The starting design is a 94-residue minibinder that lays a strand along the N-terminal strand of a Pseudomonas polyketide cyclase and rests two helices against the target's C-terminal helix. All structures and outcomes here come from computation, with no assay behind them.

Target: MASVKYTAIIDADPQTIWHVLRQFDSIAEWHTGVAHCTVESGKSADTGGSIRKLTLAEGGFVRQRLLSIDNDLMEFSYGHEESELCITDFLASIKVRPEGDGSRSTVTWQAHFDMTNQDTTYHSIVSAFIIKGQQSLASKLMASMTITA

Starting binder: RIRYRFYIEITNDDGEVIDFPDYLREIAEDAKKGKITLRQLSAAVDLAKILLDAYEMYGLEDDDDYKEIYELLEELEKLQKKRLKKLKKKSKKQ

Computed backbone of the complex, before any changes:
């Protein structure tokens, strides 16, 4: 089973970051790798069960199901309902934690998955998606690192 | 207080912990042997670019992994360009 885990410090308090991340349907507003996001009408249990369809900026789509969300711990997990990426048993999570005095945060985004034909294309794509997403989020929420230095 | 601005950990399909320089190097070697597709190569090129951007965002250009990924990206792009040139020749023969 392949995996990627990216942890980065973002110069914003945890609740500011979590407010952005918890809006499951709004990923295209902050993730530069996502061209479009729609939430499919249908049933969702409590906090879980929503399905978002992402149209990727470089082409293709993925349908992701929100599996769990915890607003107190500031974390959620999701899986793939359907994907044009040849990967299976996909499970990902994002969590936010305070750093130091709480004016900064760590954000950890990780995924575990199997590749249908052991094709490294999809390990590269999943890794790039997570890293680009965290960079996009950081850029949206922070001034340039050179301003704060 | 703040020691690391970011870190990354990956495992391959066998669950072994590896780093991105080793991951990218393996793809470059397989590309030289003709063992991977243009799609695999192009995805690795994109990943390498995104990795370098992450290091630069946090001011880590002096990191040994940054330098190694930079060299690997140059190698991967050369291999990618070579394959794209070959495909153009094939499509022109149609």
């Amino acid at each position: 089973m392949a995996s990627v885990k990216y942890t980065a410090i973002i110069d914003a308090d945890p609740q500011t970051i979590w407010h952005v991340l918890r809006q499951f349907d709004s990923i295209a507003e902050w993730h530069t790798g996502v061209a479009h996001c729609t939430v499919e009408s249908g049933k969702s249990a409590d906090t879980g069960g929503s399905i978002r369809k992402l149209t990727l900026a470089e082409g293709g789509f993925v349908r992701q199901r929100l599996l769990s969300i915890d607003n107190d711990l500031m974390e959620f997990s999701y899986g793939h309902e359907e994907s044009e990426l040849c990967i299976t048993d996909f499970l990902a999570s994002i969590k936010v934690r305070p750093e130091g005095d709480g004016s900064r945060s760590t954000v950890t985004w990780q995924a575990h998955f199997d590749m249908t034909n052991q094709d490294t294309t999809y390990h590269s794509i999943v890794s790039a998606f997570i890293i680009k997403g965290q960079q996009s989020l950081a850029s949206k929420l922070m001034a340039s690192m050179t301003i704060t230095a | 207080r703040i020691r690391y601005r970011f870190y990354i950990e990956i495992t391959n399909d066998d669950g072994e912990v590896i780093d991105f320089p080793d991951y990218l190097r393996e793809i470059a070697e397989d590309a030289k042997k003709g063992k991977i597709t243009l799609r695999q190569l192009s995805a690795a090129v994109d990943l390498a670019k995104i990795l370098l951007d992450a290091y630069e965002m946090y001011g880590l250009e002096d990191d040994d992994d940054y330098k190694e990924i930079y060299e690997l990206l140059e190698e991967l792009e050369k291999l990618q360009k070579k394959r794209l040139k070959k495909l153009k020749k094939k499509s022109k023969k149609q």

Binder residues 5 to 13 pair backbone to backbone with the target from Ile9 back to Met1. Binder Phe20 and Tyr23, on the first helix, and residues 39 to 58, on the second, cover the target helix from Thr120 to Gln135.

## Variant 1

Binder Phe6 goes to Val, Arg39 to Met and Leu51 to Phe. On the target, the old residues touch Tyr6 and Ala8, Thr121 and Tyr122, and Ile131, respectively. On this prediction, the swaps would weaken binding. The contact with target Ala8 and a hydrogen bond to Tyr122 disappear, and binder Phe51 only grazes target Ile131. The ring may fit less well than leucine, though no swap is isolated.

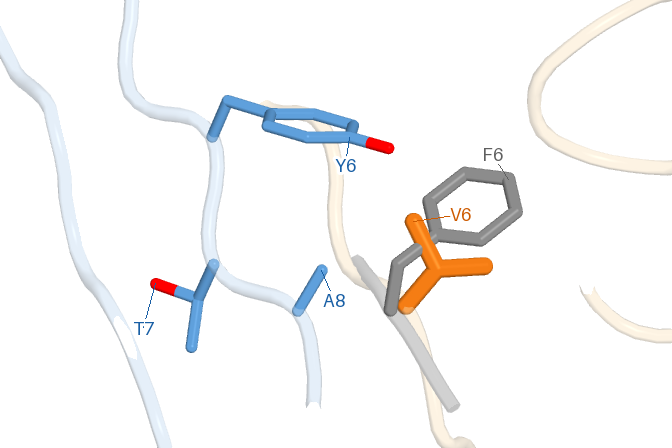
Phe6 to Val near target Tyr6 and Ala8, with the old side chain gray, the new one orange and target residues blue. Throughout, dashed lines are the polar contacts of just the one model drawn; some don't hold up in repeat predictions, and the text doesn't count them.

## Variant 2

Binder Phe6, against target Tyr6 and Ala8, becomes Tyr, and Thr11, hydrogen-bonded to target Met1, Ser3 and His123, becomes His. This likely makes a far looser binder than the parent. The tyrosine packs as before, but the histidine keeps only backbone pairing with target Ser3. Losing threonine's small, well-placed hydroxyl is the probable cost.

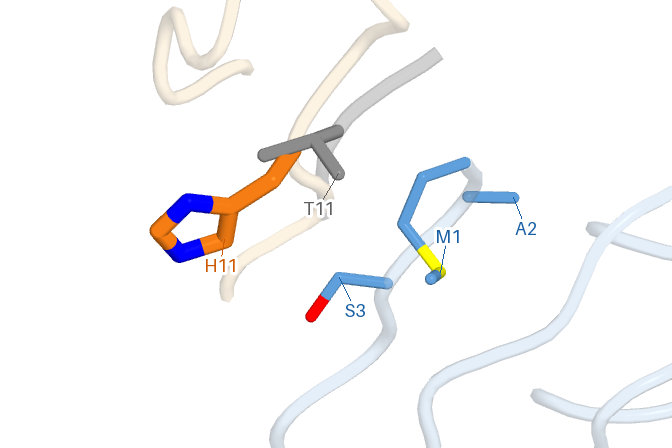
Thr11 to His beside target Met1, Ala2 and Ser3.

## Variant 3

Binder Arg5, which lies on target Ile9 and salt-bridges Asp11, becomes Glu. Binder Asn12, brushing the target's N-terminus, becomes Gln. Predicted affinity falls. Glu5 finds a replacement salt bridge with target Arg104, but binder Thr11 loses side-chain bonds to the target backbone, so the strand's end may be less well seated.

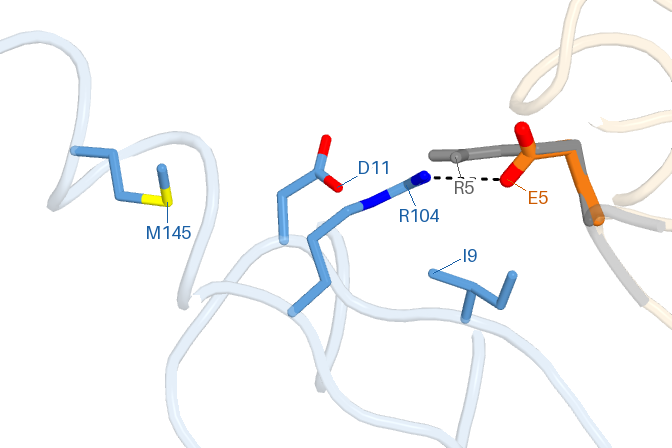
Arg5 to Glu near target Ile9, Asp11 and Arg104.

## Variant 4

Binder Arg5, the partner of target Asp11, becomes Pro, and Met57, resting on target Gln135, becomes Phe. Together they increase predicted affinity, and this becomes the parent. Pro5 gives up the salt bridge but keeps its backbone pairing, while Phe57 reaches target Ala138, Ser139 and Met142. Covering that largely nonpolar patch plausibly helps, though proline may also stiffen the loop.

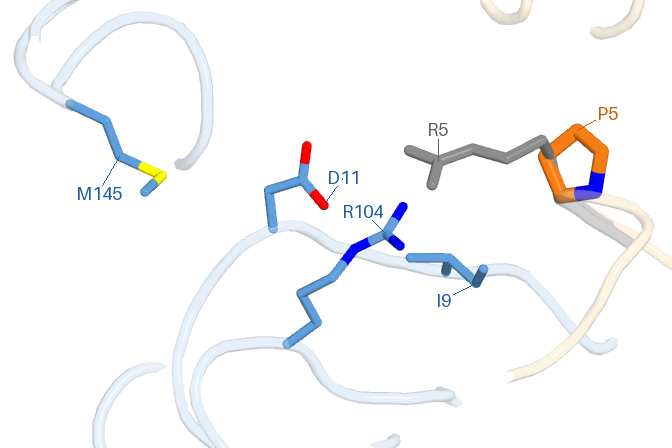
Arg5 to Pro near target Ile9, Asp11 and Arg104.

## Variant 5

The binder swaps are Thr11 to Ser, Asp13 to Trp and Ile50 to Leu. The threonine bonds to the target's N-terminus, the aspartate touches target Met1 and Met115, and the isoleucine covers target Ala128, Ile131 and Lys132. Modelled binding is reduced. Trp13 adds target Gln118, but Ser11 loses the bond to target Met1 and Leu50 leaves target Ile131. Both conservative swaps may loosen a close fit.

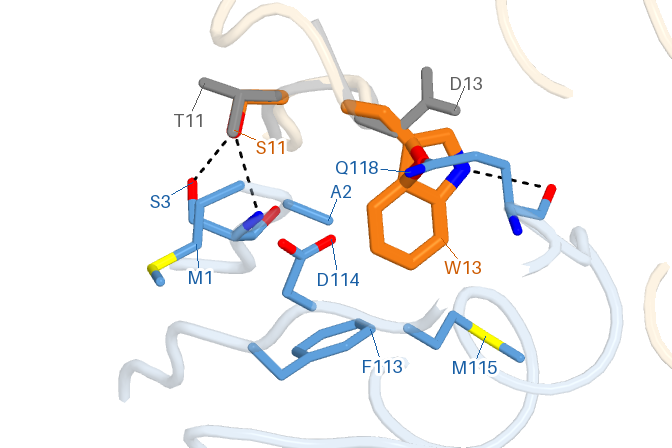
Thr11 to Ser and Asp13 to Trp around target Met1, Ser3, Met115 and Gln118.

## Variant 6

Binder Tyr7, backbone-paired with target Thr7, becomes Lys, and Gln40, hydrogen-bonded to target Asp119, becomes Glu. Predicted binding holds about steady, and the parent stays. The strand pairing survives, and Glu40 bonds to target Thr120 and Thr121, a gain perhaps cancelled by repulsion from Asp119.

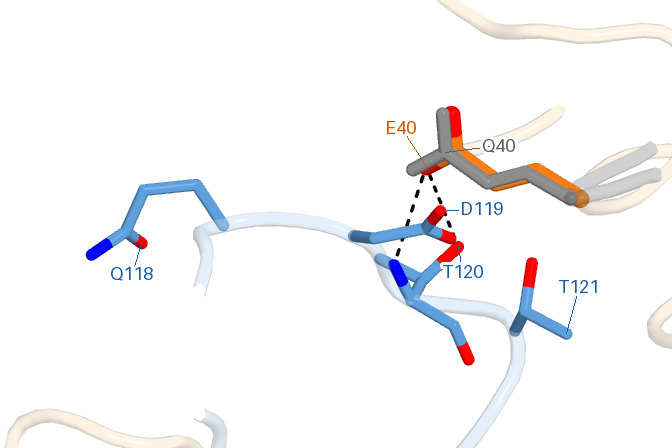
Gln40 to Glu beside target Asp119, Thr120 and Thr121.

## Variant 7

Binder Pro5, paired with target Ile9, becomes Tyr; Asn12, skimming the target's N-terminus, becomes Ala; and Ala54, on target Gln135, becomes Leu. The prediction is for weaker binding. Leu54 adds target Tyr6 and Ile131, but binder Phe57 trades target Ala138 for Gln135. Bulk at 54 may disturb the ring a turn away.

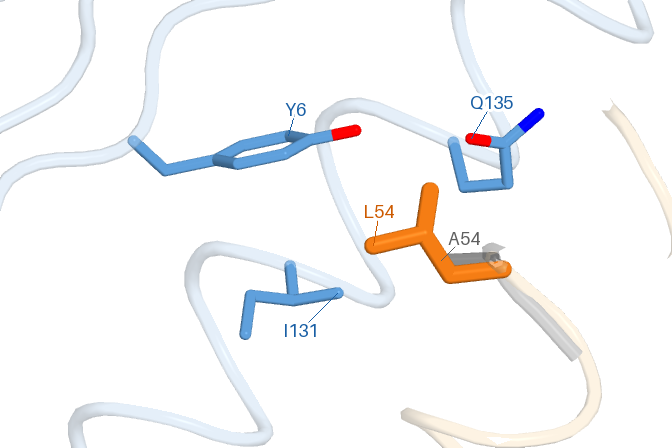
Ala54 to Leu among target Tyr6, Ile131 and Gln135.

## Variant 8

Binder Ile10, against target Val4 and His123, becomes Trp; Asp13, on target Met115, becomes Phe; and Phe57, on the target's Met142 patch, becomes Gln. The result is expected to bind far more loosely than the parent. Trp10 keeps its partners and Phe13 spreads over the target loop around Met115, but Gln57 offers only a hydrogen bond to target Ser139. Lost aromatic packing is a likely cause, possibly with crowding along the strand.

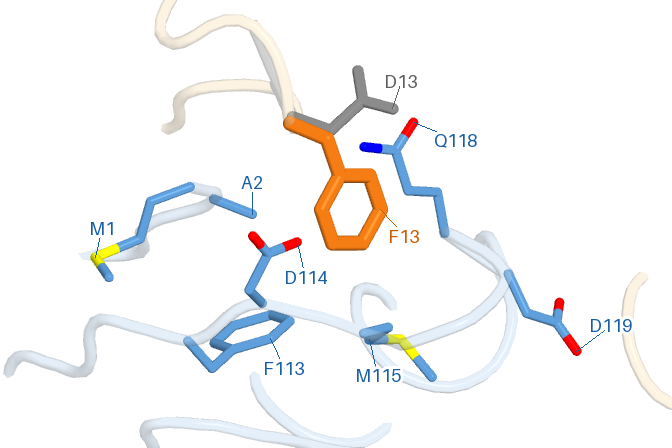
Asp13 to Phe near target Met1, Phe113, Met115 and Gln118.

## Variant 9

Binder Ile10 goes to Gly, Ala44 to Leu and Ala54 to Met. In the parent, the first sits on target Val4 and His123, the second hardly reaches Ser124, and the third meets Gln135. Computed affinity drops. Gly10 retains only glancing contact, Leu44 finds no lasting partner, and Met54 moves onto target Tyr6 and Ile131. Glycine probably leaves a gap and a floppier strand.

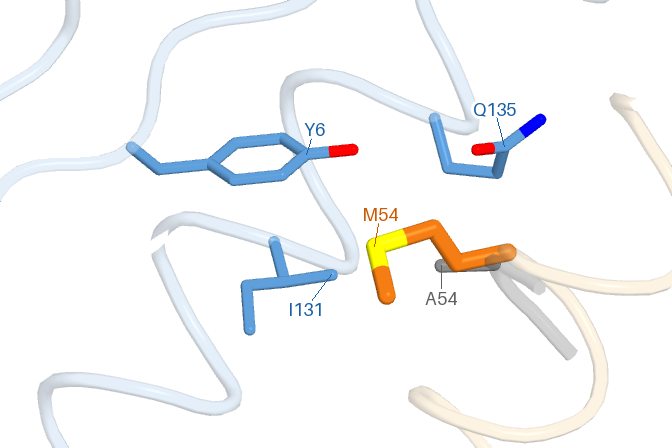
Ala54 to Met among target Tyr6, Ile131 and Gln135.

## Variant 10

Binder Ile8, on target Tyr6, becomes Leu, and Ile50, on target Ala128, Ile131 and Lys132, becomes Thr. The pair decreases predicted affinity. Leu8 gains target Ile131 and binder Asp46 salt-bridges target Lys132, but Thr50 loses target Ala128 and binder Ile10 leaves target Val4. Isoleucine's shape may suit both sites better.

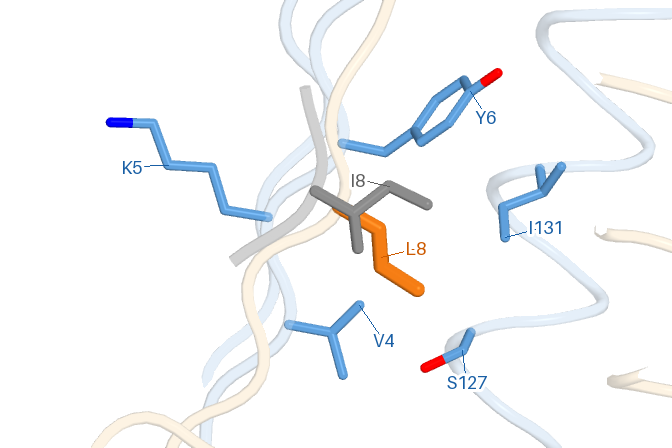
Ile8 to Leu near target Val4, Tyr6 and Ile131.

## Variant 11

Binder Ile2 goes to Asn, Ala43 to Leu and Ala54 to Ser, replacing residues that touch target Ile9, Thr121 and Gln135, respectively. After these swaps, modelled binding is reduced. Asn2 disengages, Leu43 shifts to target Ile125, and Ser54 hydrogen-bonds to target Gln135. That bond may not repay the lost nonpolar contact, but the swaps cannot be separated.

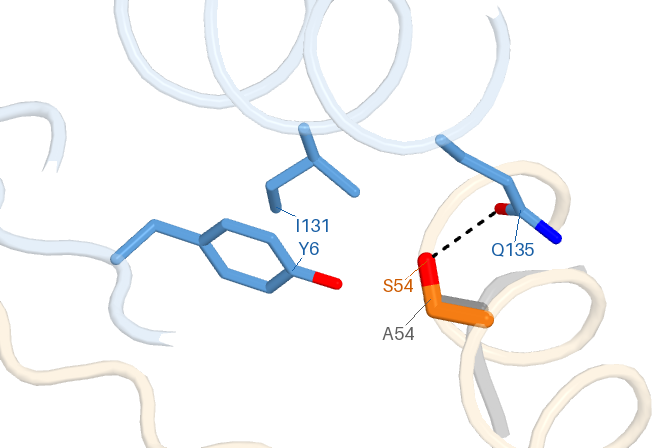
Ala54 to Ser among target Tyr6, Ile131 and Gln135.

## Variant 12

Binder Pro5 and Tyr7, backbone-paired with target Ile9 and Thr7, become Asn and Gln. Binder Leu47, over target Ser124, Ser127 and Ala128, becomes Ser. The computed verdict is little change, so the parent stays. Both pairings persist, presumably because they ask little of the side chains. Ser47 hydrogen-bonds to target Ser124, and binder Ile8 and Leu51 close onto target Ile131, perhaps making up for the missing leucine.

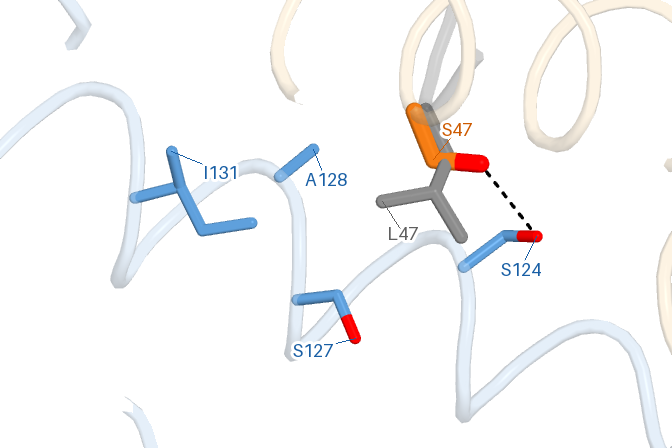
Leu47 to Ser facing target Ser124, Ser127 and Ala128.

## Variant 13

Binder Phe6, on target Tyr6 and Ala8, becomes Ile; Asp13, on target Met1 and Met115, becomes Lys; and Tyr23, hydrogen-bonded to target Thr120 and Ser124, becomes Phe. On this prediction, binding would be stronger, and all three swaps enter the parent.

Lys13 adds target Asn117 and Gln118, Ile6 keeps target Tyr6, and Phe23 stays against target Thr120 and His123 without the hydroxyl. The binder's N-terminal loop also rearranges, bringing Ile2 to target Met142 and Tyr4 to target Ile9 and Asp11. Lysine may suit a target loop carrying Asp114 and Asp119 better than aspartate does, but the credit belongs to the set.

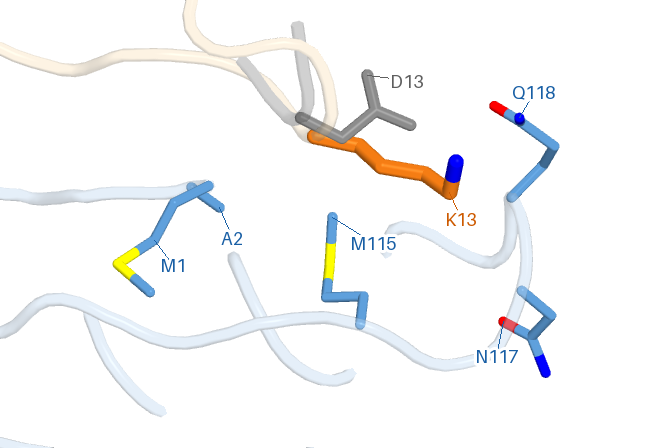
Asp13 to Lys beside target Met115, Asn117 and Gln118.

## Variant 14

Binder Ile27, at the fringe of target Thr120 and Ser124, becomes Glu; Phe57, on the target's Met142 patch, becomes Leu; and Tyr58, on target Ala8 and Ile9, becomes Lys. A much looser binder is predicted. Glu27 bonds to target Thr120, but Leu57 retreats to target Gln135, and Lys58 keeps only a hydrogen bond to the target's Ile9 backbone. Neither seems able to replace a broad aromatic face.

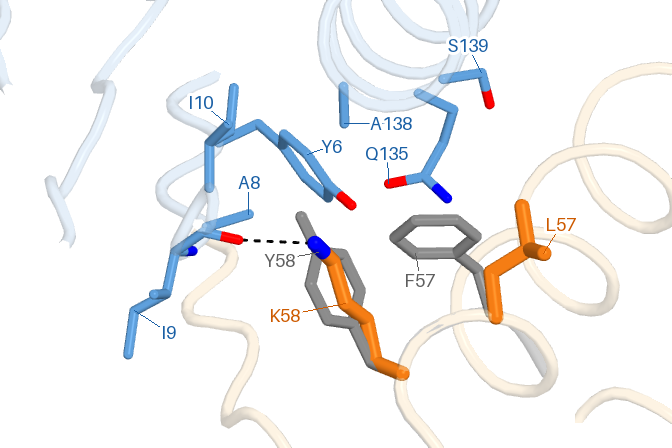
Tyr58 to Lys and Phe57 to Leu near target Ala8, Ile9, Gln135 and Ala138.

## Variant 15

Binder Glu9, paired with target Lys5, becomes Asp; Leu47, over target Ser124, Ser127 and Ala128, becomes Phe; and Leu51, on target Ile131, becomes Gln. Predicted affinity falls sharply. The binder shifts on the target, with Asp9 still paired, Phe47 on target Ser127 and Ile131, and Gln51 out of regular contact. Extra bulk beside a new polar group probably unseats the second helix.

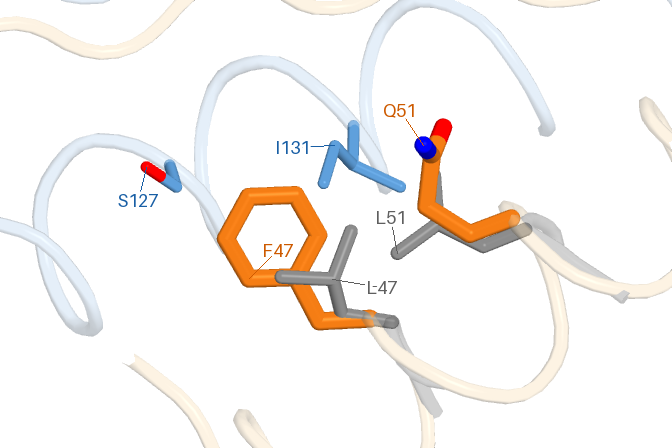
Leu47 to Phe and Leu51 to Gln near target Ser127 and Ile131, with the old binder laid onto the new pose.

## Variant 16

Binder Phe20, on target Ser127 and Ile131, and Phe23, on target Thr120 and His123, both become Gln. This greatly decreases modelled affinity. Gln20 loses its hold and Gln23 merely brushes target Thr120 and Ser124, suggesting that flexible amides cannot supply the first helix's nonpolar packing.

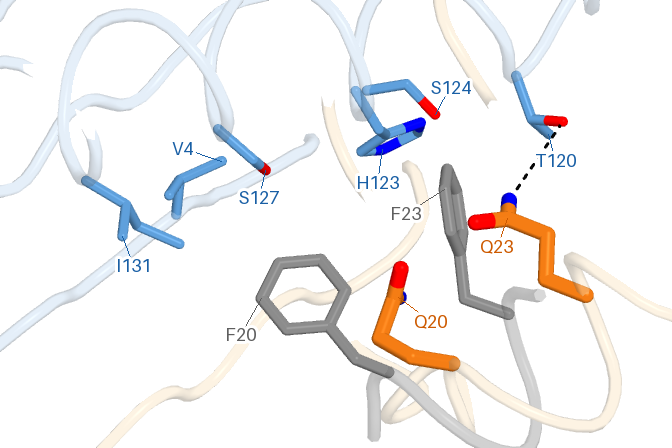
Phe20 to Gln and Phe23 to Gln along target Thr120, His123, Ser127 and Ile131.

## The resulting design

The best design is variant 13, predicted to bind far better than the start. It carries Arg5 to Pro, Phe6 to Ile, Asp13 to Lys, Tyr23 to Phe and Met57 to Phe, and its interface is modelled with confidence.

Final binder: RIRYPIYIEITNKDGEVIDFPDFLREIAEDAKKGKITLRQLSAAVDLAKILLDAYEFYGLEDDDDYKEIYELLEELEKLQKKRLKKLKKKSKKQ

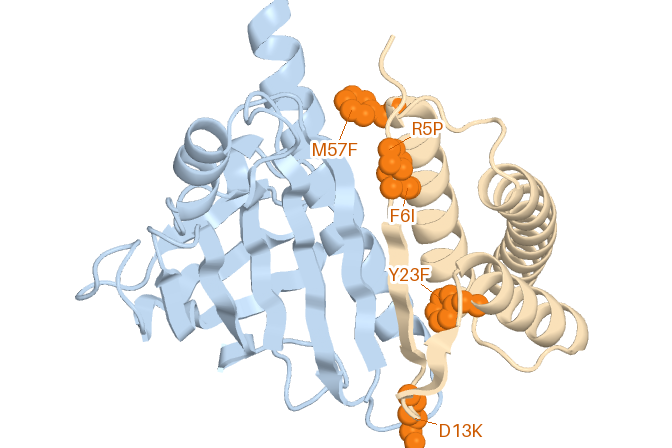
The whole final complex, with the target pale blue, the binder pale orange and side chains that differ from the start as orange spheres.

## What this target wants

The predictions favor a binder strand paired with the target's N-terminal strand, with isoleucines at binder positions 8 and 10 for packing and threonine at 11 for hydrogen bonds. Positions 5 and 7 work mainly through backbone and tolerate several side chains. Lysine at 13 accompanies a gain, whereas large aromatics there appear only in losing variants despite their added contacts.

On the binder's helices, they favor aromatic rings at 20, 23, 57 and 58, with Phe57 reaching target Ala138 and Met142. Aliphatic Ile50 and Leu51 suit the surface around target Ile131, and no variant replacing binder Ala54 does as well as its parent.

Because every variant combines swaps, these preferences are inferences. The computed outcomes argue most strongly against trading those helix rings for polar side chains, putting histidine at 11, or combining bulk at 47 with polarity at 51.